User: The target is a DUF6794 domain-containing protein from Bacteroidota.

Target sequence: MKIILILSAFFIVGQCFAQDPVSDEQSFEERYARNIKKSRINGVYIPKNLDEAMMEVEALSTEEALAKFKSGEEEIVAKRLHFGLGRWIIYNWNLYEGSRFSHYLKELGINHPDDQAKFVIVSLHRKLNNLPLEIDQQISEFQKAREKERLDKIKVIKEEKRIRQNEVP

Starting nanobody: QVQLQESGGGLVQAGGSLRLSCAASGTISDFLTMGWYRQAPGKERELVAGIDDDGRTTYADSVKSRFTISRDNAKNTVYLQMNSLKPEDTAVYYCAAFSPKQPFPLYWGQGTQVTVSS

The predicted pose of the binder on its target:
């Protein structure tokens, strides 16, 4: 005697609330805490420090690309490569979401991902040209630039408030 | 292999507008930074505008507020809306794309001429 079990088509269980947005800050903190413990993220090795980061860029680059990079003037090369090498550094080493490398850089006092990428680019350029890295000077310049940007944002906010007040007769 | 095709260049009077397009095709990763560079006669190629796959943008100071870059990720196409054009914007404009797999190689288009007459 065969017993046939008929599973009823469930009606659904799901409550279709539009979920309140989970706090982006809390979600980032949880990902950051996990990511800074990993030696690999998305199959990519994450350097521990500046020396490893510079070695990885060298190892992944052709001699021709490095020679052209080395020969350029530092300020010009850093601006030109902001979207090339700079974005590659940010994405491959997970600097937006967090990684052990971004954590290392934050411990040095370099908090903005664009500055973190520029720090690697400028340091590698100086290394290849047999120049001192001047790490403390680089960090100081990044911090000064971010403070200026912060002050400029305050000035813009005050100007926008003044304009809105003047637009109301 | 990535192939880049620019379009939309031409001759325009100062104060006018142009829209450049660049479509990327071939073997492309999902996370490709794309942008526009330009090279005026006797000058080195310079970054004009760039956009990543998350939509974050960067502009050269000389084009801020006048140029707008945008991206259609489904088509791997970037657009450069160029408004309030000036004679100093005259250059060959190159589309560039950056593979996330390698730190240096940029893929380049053939370039499109933009000429702004006074």
């Amino acid at each position: 005697m065969k017993i046939i079990l008929i599973l009823s088509a469930f009606f659904i269980v799901g409550q279709c609330f539009a979920q309140d947005p989970v706090s982006d800050e809390q979600s980032f903190e949880e990902r950051y805490a996990r990511n800074i413990k990993k030696s690999r993220i998305n199959g990519v090795y994450i350097p521990k420090n500046l020396d490893e980061a510079m070695m990885e860029v060298e190892a992944l680059s052709t001699e021709e690309a490095l020679a052209k990079f080395k020969s350029g003037e530092e300020e010009i090369v850093a601006k030109r490569l902001h979207f090339g090498l700079g974005r590659w550094i940010i994405y491959n080493w997970n600097l937006y979401e967090g990684s052990r490398f971004s954590h290392y850089l934050k411990e040095l006092g370099i908090n903005h991902p664009d500055d973190q990428a520029k720090f690697v680019i400028v340091s590698l350029h100086r290394k290849l040209n047999n120049l001192p890295l001047e790490i403390d000077q680089q960090i100081s310049e990044f911090q000064k630039a971010r403070e200026k940007e912060r002050l400029d944002k305050i000035k813009v906010i005050k100007e926008e408030k003044r304009i809105r007040q003047n637009e109301v007769p | 292999q990535v192939q880049l095709q620019e379009s939309g260049g031409g001759l325009v009077q100062a104060g006018g507008s142009l829209r450049l397009s660049c479509a990327a095709s071939g073997t492309i990763s999902d996370f490709l930074t794309m942008g526009w560079y330009r090279q005026a006669p006797g000058k080195e190629r310079e970054l004009v505008a760039g956009i990543d796959d998350d939509g974050r943008t960067t502009y050269a100071d000389s084009v801020k507020s006048r140029f707008t870059i945008s991206r259609d990720n489904a088509k791997n196409t970037v657009y450069l809306q160029m408004n309030s054009l000036k004679p100093e914007d005259t250059a060959v404009y190159y589309c560039a794309a950056f593979s996330p797999k390698q730190p240096f190689p940029l893929y380049w288009g053939q370039g499109t001429q933009v000429t702004v007459s006074s």

Advisor: Every structure and every verdict on binding here is a computed prediction, not a measurement.

User: What do R56Y and P103L do to the nanobody, numbering sequentially along each chain?

Advisor: The pair is expected to hurt. In CDR2, R56 lies against target Y96 and near the similarly charged R87, while P103 in CDR3 touches target V57, L60 and W88. The mutant cannot be placed reliably, so neither edit can be singled out.

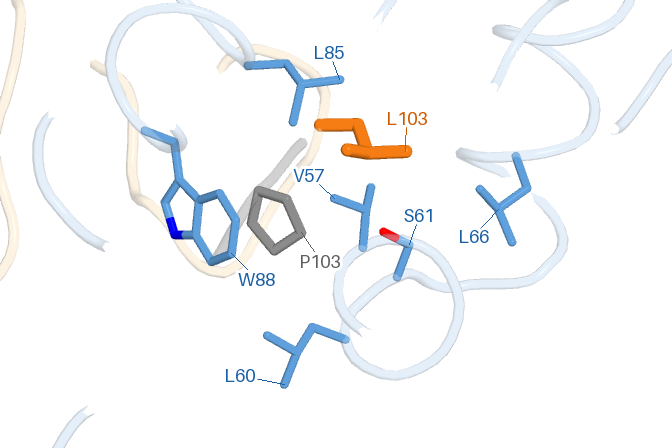
P103L laid onto the earlier pose, with the old side chain gray, the new one orange and target residues including V57, L60 and W88 blue. Only one of the repeated predictions is pictured each time, with dashes for its possible hydrogen bonds; only those that persist from model to model count as bonds in the text.

User: What about T58K in CDR2?

Advisor: This edit is expected to help, making the mutant the best design so far. Lysine keeps threonine's contacts with target H82 and F83, and binder F98 now also reaches F83. Lysine's longer carbon chain may lie more comfortably along those rings.

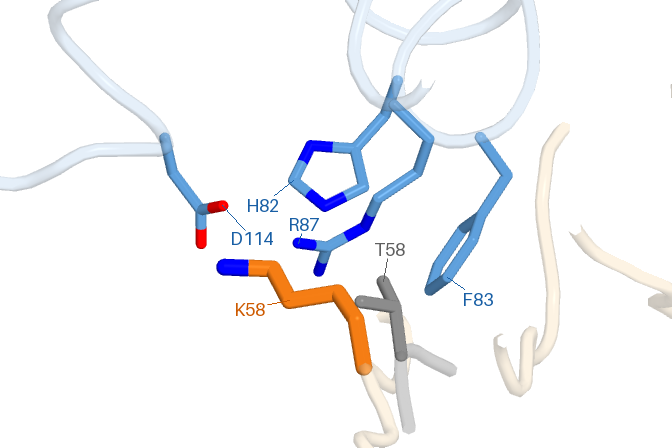
T58K with target H82, F83, R87 and D114.

User: And adding P100I in CDR3?

Advisor: It is expected to help and is carried forward. Isoleucine preserves the backbone hydrogen bond to target W88 but loses proline's contact with Y91, while binder F98 shifts from target F83 to W88. These exchanges do not clearly explain the gain.

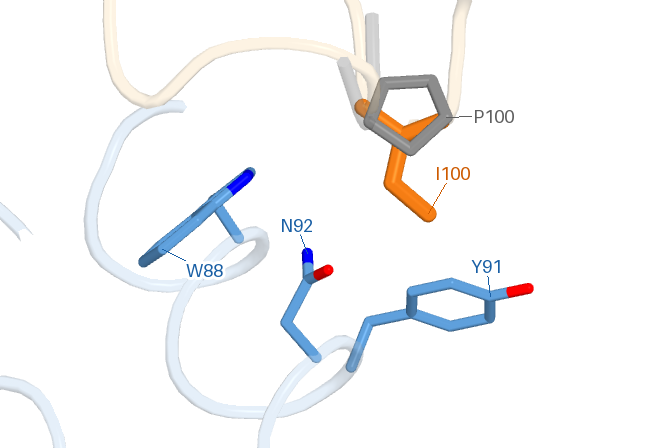
P100I with target W88, Y91 and N92.

User: How do I100M, Q102D and F104H fare together?

Advisor: They are expected to hurt badly. Beforehand, I100's backbone bonds to target W88, Q102 only grazes it, and F104 sits among target S61, A65, L66, F69 and L85. A more polar histidine may suit that largely hydrophobic patch poorly, but with three edits and no dependable pose, the cause is uncertain.

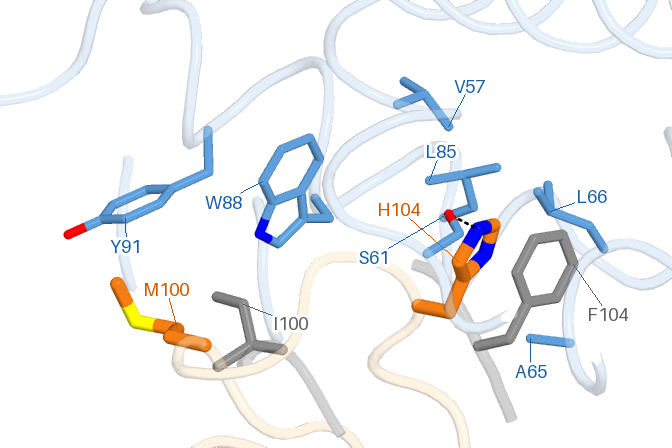
F104H and I100M with target residues including A65, L66, L85 and W88.

User: What happens with D52E and P103W?

Advisor: This mutant is also expected to hurt a great deal, and its placement is unresolved. D52 in CDR2 forms a salt bridge with target R87, and P103 rests against target L60 and W88. Glutamate's extra length could misplace the charge, or tryptophan could be too bulky.

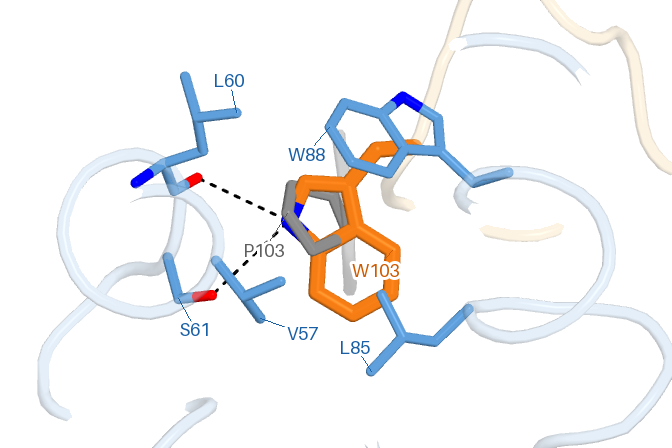
P103W with target V57, L60, S61, L85 and W88.

User: How about F104L with P105G?

Advisor: Together they are expected to help, and both join the best design so far. Leucine keeps phenylalanine's contacts with target A65, L66, F69 and L85, losing S61. Position 105 makes no lasting contact either way. Binder P103 gains target V57, and F98 moves from target W88 back to F83. A smaller side chain or a looser backbone may let the loop settle better.

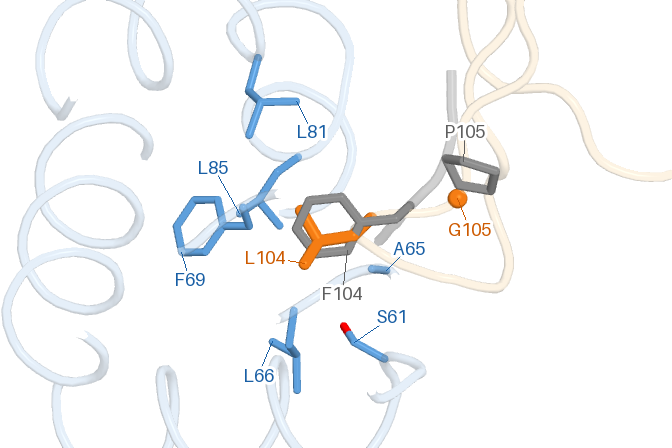
F104L and P105G with target residues including A65, L66, F69 and L85.

User: What if R56S is paired with K58R?

Advisor: That is expected to hurt. Serine gives up R56's contact with target Y96. R58 retains the hydrogen bond that K58 now makes to target H82, adds another to Y96 and forms a salt bridge with D114, but brings its positive charge near R87. Binder D52 and D54 also lose their hydrogen bonds to target Y91. The repulsion and lost contacts may outweigh the new bonds.

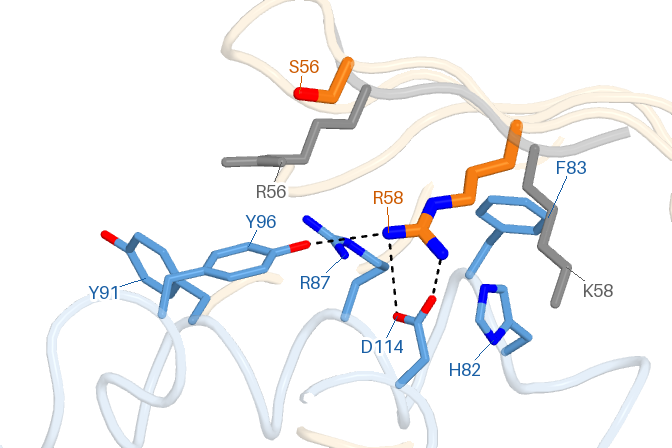
K58R and R56S with target residues including H82, R87, Y96 and D114.

User: And P103L by itself?

Advisor: Alone, it is expected to hurt. Leucine adds target L85 to proline's V57, L60 and W88, and binder F98 trades target F83 for L85 and W88. However, binder L32 loses target Y91, binder Y37 stops packing against target R80, and binder R56 approaches the positive target R87. The local gain seems to carry costs elsewhere.

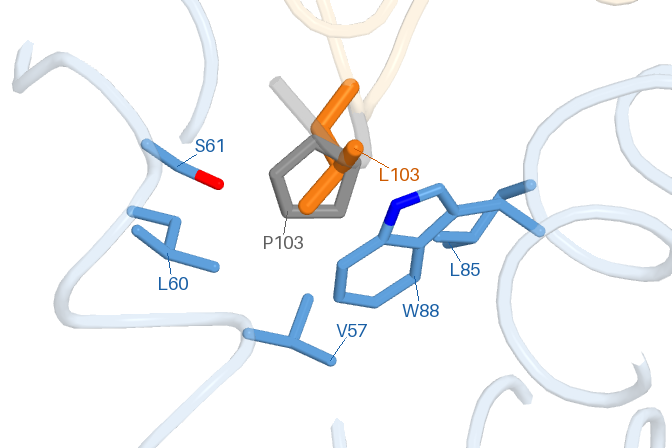
P103L with target V57, L60, S61, L85 and W88.

User: What does L104N do?

Advisor: It is expected to hurt severely. L104 nestles among target A65, L66, F69 and L85, whereas the mutant has no trustworthy pose. Asparagine is similar in size but polar, which suggests that this patch needs a hydrophobic partner and cannot repay an amide for shedding its water.

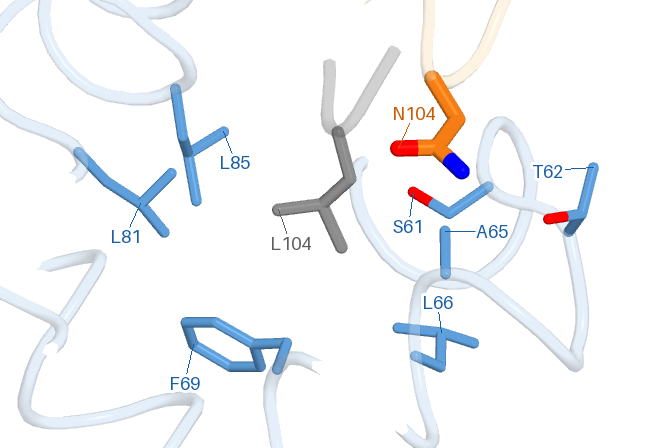
L104N laid onto the earlier pose, with target residues including A65, L66, F69 and L85.

User: Suppose D54N, R56Y and P103L come together?

Advisor: The trio is expected to help and becomes the best design so far. N54 still touches target Y91, though without aspartate's hydrogen bond. Y56 leaves target Y96 for F83 and R87, and L103 again adds target L85. Binder I100 loses its backbone bond to target W88, and framework R45 nears the positive target R80.

A neutral ring at 56 may avoid the repulsion seen with P103L alone. Yet R56Y with P103L is unfavorable in the starting nanobody, so the benefit appears to depend on D54N, the edits already kept, or both.

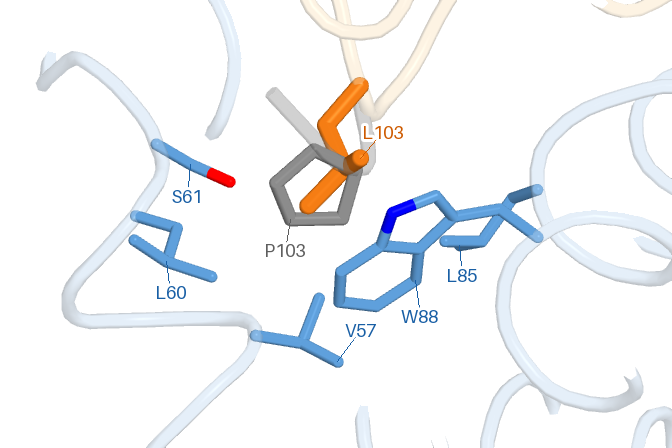
P103L with target V57, L60, S61, L85 and W88.

User: What comes of T33W, I51Y and D52L?

Advisor: They are expected to hurt greatly, and the nanobody adopts a different pose. In CDR1, T33 hydrogen-bonds to the backbone of target F83 and touches F83 and R87; tryptophan instead lies against R87 and Y91. Y51 loses isoleucine's faint contact with target F83. L52 still touches target Y91 but forfeits aspartate's hydrogen bond to it and the salt bridge with R87. Losing these polar anchors plausibly explains the shift.

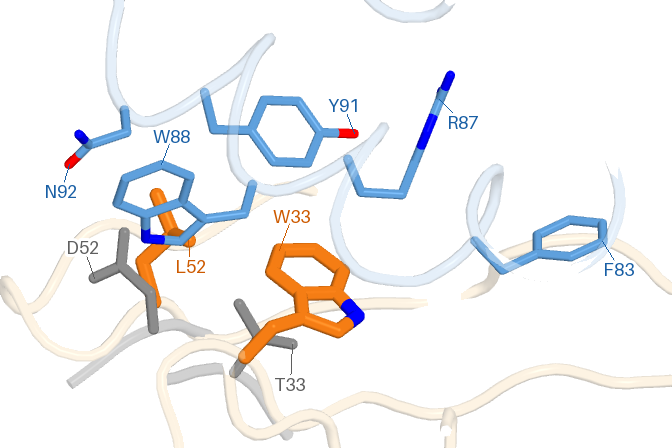
T33W and D52L, with the old binder laid onto the new pose, beside target residues including F83, R87 and Y91.

User: And N54Q with Y56W?

Advisor: Here the edits are expected to hurt sharply. Q54 loses asparagine's contact with target Y91. W56 touches target F83 and R87 as tyrosine does, but binder K58 loses F83. The larger ring may crowd its neighbor, although these modest changes hardly explain so large a drop.

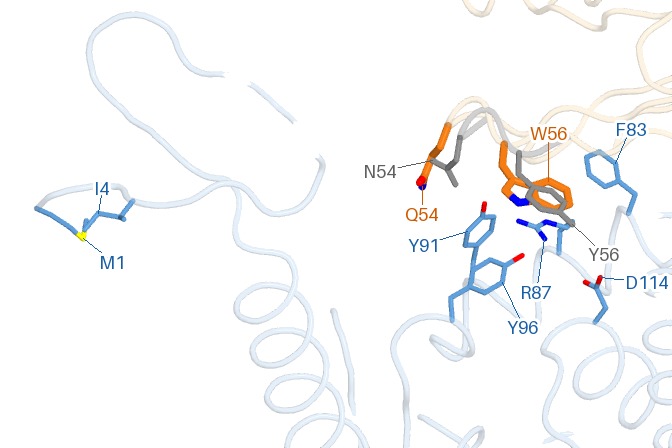
Y56W and N54Q with target residues including F83, R87 and Y91.

User: What about swapping two CDR3 side chains, with F98L and L104F?

Advisor: The swap is expected to hurt heavily, leaving no credible pose. F98 covers target G84, L85 and W88, while L104 meets target S61, A65, L66 and F69. Phenylalanine fits at 104 in the starting nanobody, so suspicion falls on losing the ring at 98, though F104 might now crowd L103.

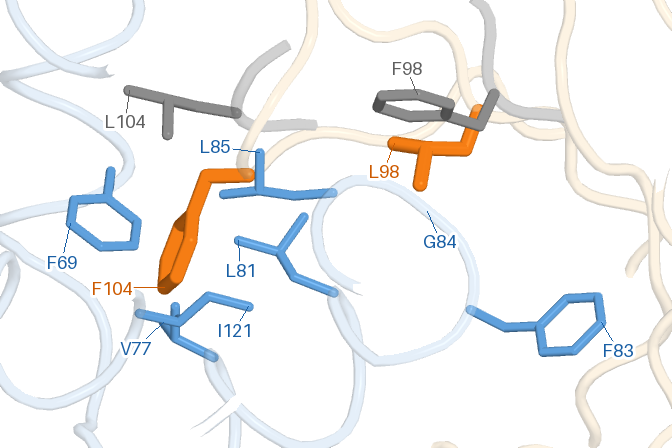
L104F and F98L laid onto the earlier pose, with target residues including F69, G84 and L85.

User: How does Y56F with L103P compare?

Advisor: It is expected to hurt. F56 keeps tyrosine's contacts with target F83 and R87, but P103 lacks leucine's reach to target L85. Binder F98 also loses L85, and N54 loses target Y91. Binder L104 picks up L85 and I100 regains its backbone bond to target W88, apparently without compensating. Either the missing hydroxyl or the proline could be responsible.

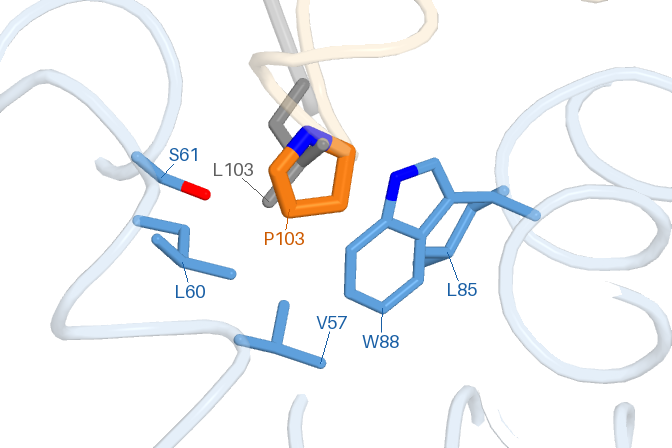
L103P with target V57, L60, S61, L85 and W88.

User: What do I100P and Q102N bring?

Advisor: This pair is expected to help and is kept. P100 rests against target W88, which isoleucine only brushes by now. Where Q102 has no stable partner, N102 hydrogen-bonds to target T62, including its backbone. Binder L103's backbone bonds to that of target L60, and L104 gains target V57 and a backbone bond to S61. Binder D52 and N54 let go of target Y91, but a more closely seated CDR3 seems to outweigh that.

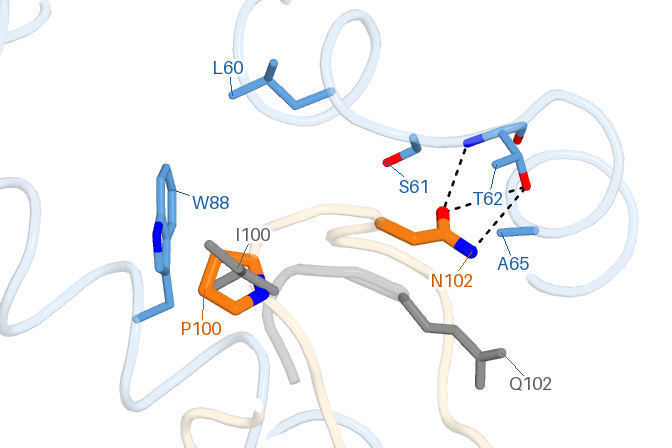
Q102N and I100P with target L60, S61, T62, A65 and W88.

User: And L104V?

Advisor: It is expected to make little difference, so L104 stays. Valine holds target A65, L66 and F69 but loses V57, S61 and L124. Binder N102 loses target T62, while binder L32 and D52 regain target Y91, perhaps balancing the losses. A smaller hydrophobic residue appears tolerable here.

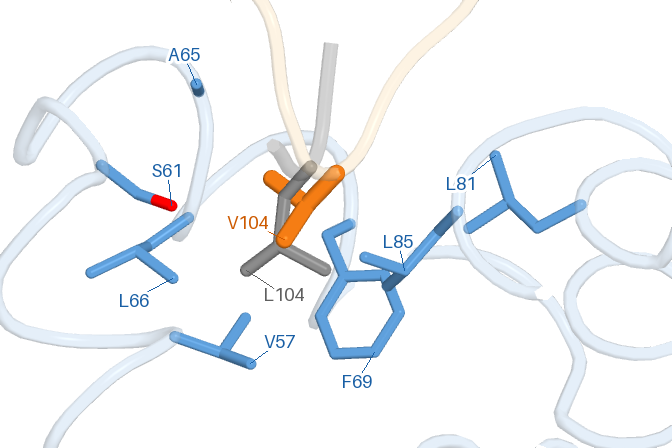
L104V with target residues including V57, A65, L66 and F69.

User: What about N102G with L103P?

Advisor: These edits are expected to hurt considerably. Glycine loses the bonds to target T62. Proline only skims target A65, abandoning leucine's contacts with V57, L60, L85 and W88, and its backbone no longer bonds to L60. Binder L104 loses target V57, A65 and the S61 bond. Binder L32 and D52 recover target Y91, but CDR3 seems to have slipped from its seat.

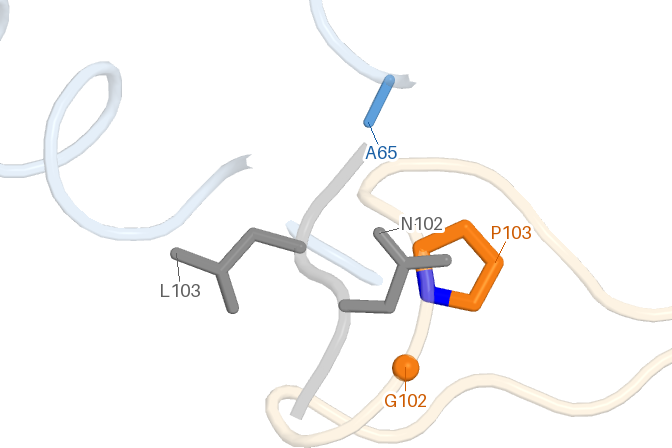
L103P and N102G, with the old binder laid onto the new pose, beside target A65.

User: Which design is best overall, and what does this target want?

Advisor: The best carries D54N, R56Y, T58K, Q102N, P103L, F104L and P105G, with the original proline restored at 100. It is predicted to bind far better than the start, with a confidently modelled interface.

Its sequence: QVQLQESGGGLVQAGGSLRLSCAASGTISDFLTMGWYRQAPGKERELVAGIDDNGYTKYADSVKSRFTISRDNAKNTVYLQMNSLKPEDTAVYYCAAFSPKNLLGLYWGQGTQVTVSS

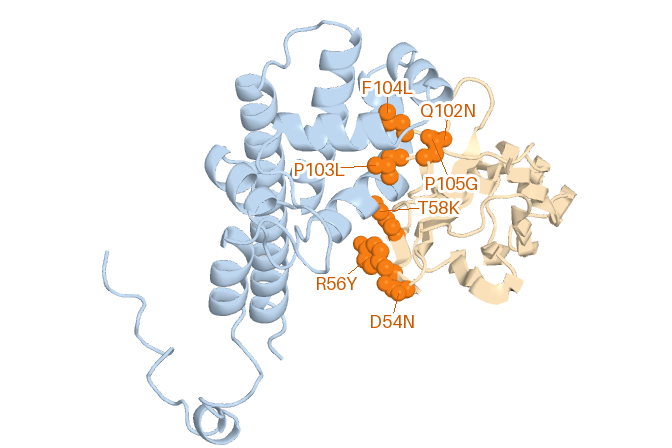
The whole final complex, with the target pale blue, the binder pale orange and side chains that differ from the start as orange spheres.

The predictions favor a hydrophobic CDR3 against the target's helices. Binder 104 needs a nonpolar side chain, such as leucine or valine, against target A65, L66 and F69. Binder F98 and L103 cover target L85 and W88, although L103 is favored only alongside other edits. P100 and N102 are favored as a pair, with CDR3 hydrogen-bonding to target L60, S61 and T62.

Around target F83 and R87, the predictions favor small polar anchors at binder T33 and D52, with tyrosine at 56 and lysine at 58. Framework Y37 adds a hydrogen bond to the backbone of target R80.

The clearest thing to avoid is a polar residue such as asparagine at binder 104. Tryptophan at 33, 56 or 103, replacing D52 or F98, and adding positive charge near target R87 also look unfavorable, though each occurs only in mutants with several edits. Extra contacts alone are no assurance of better predicted binding.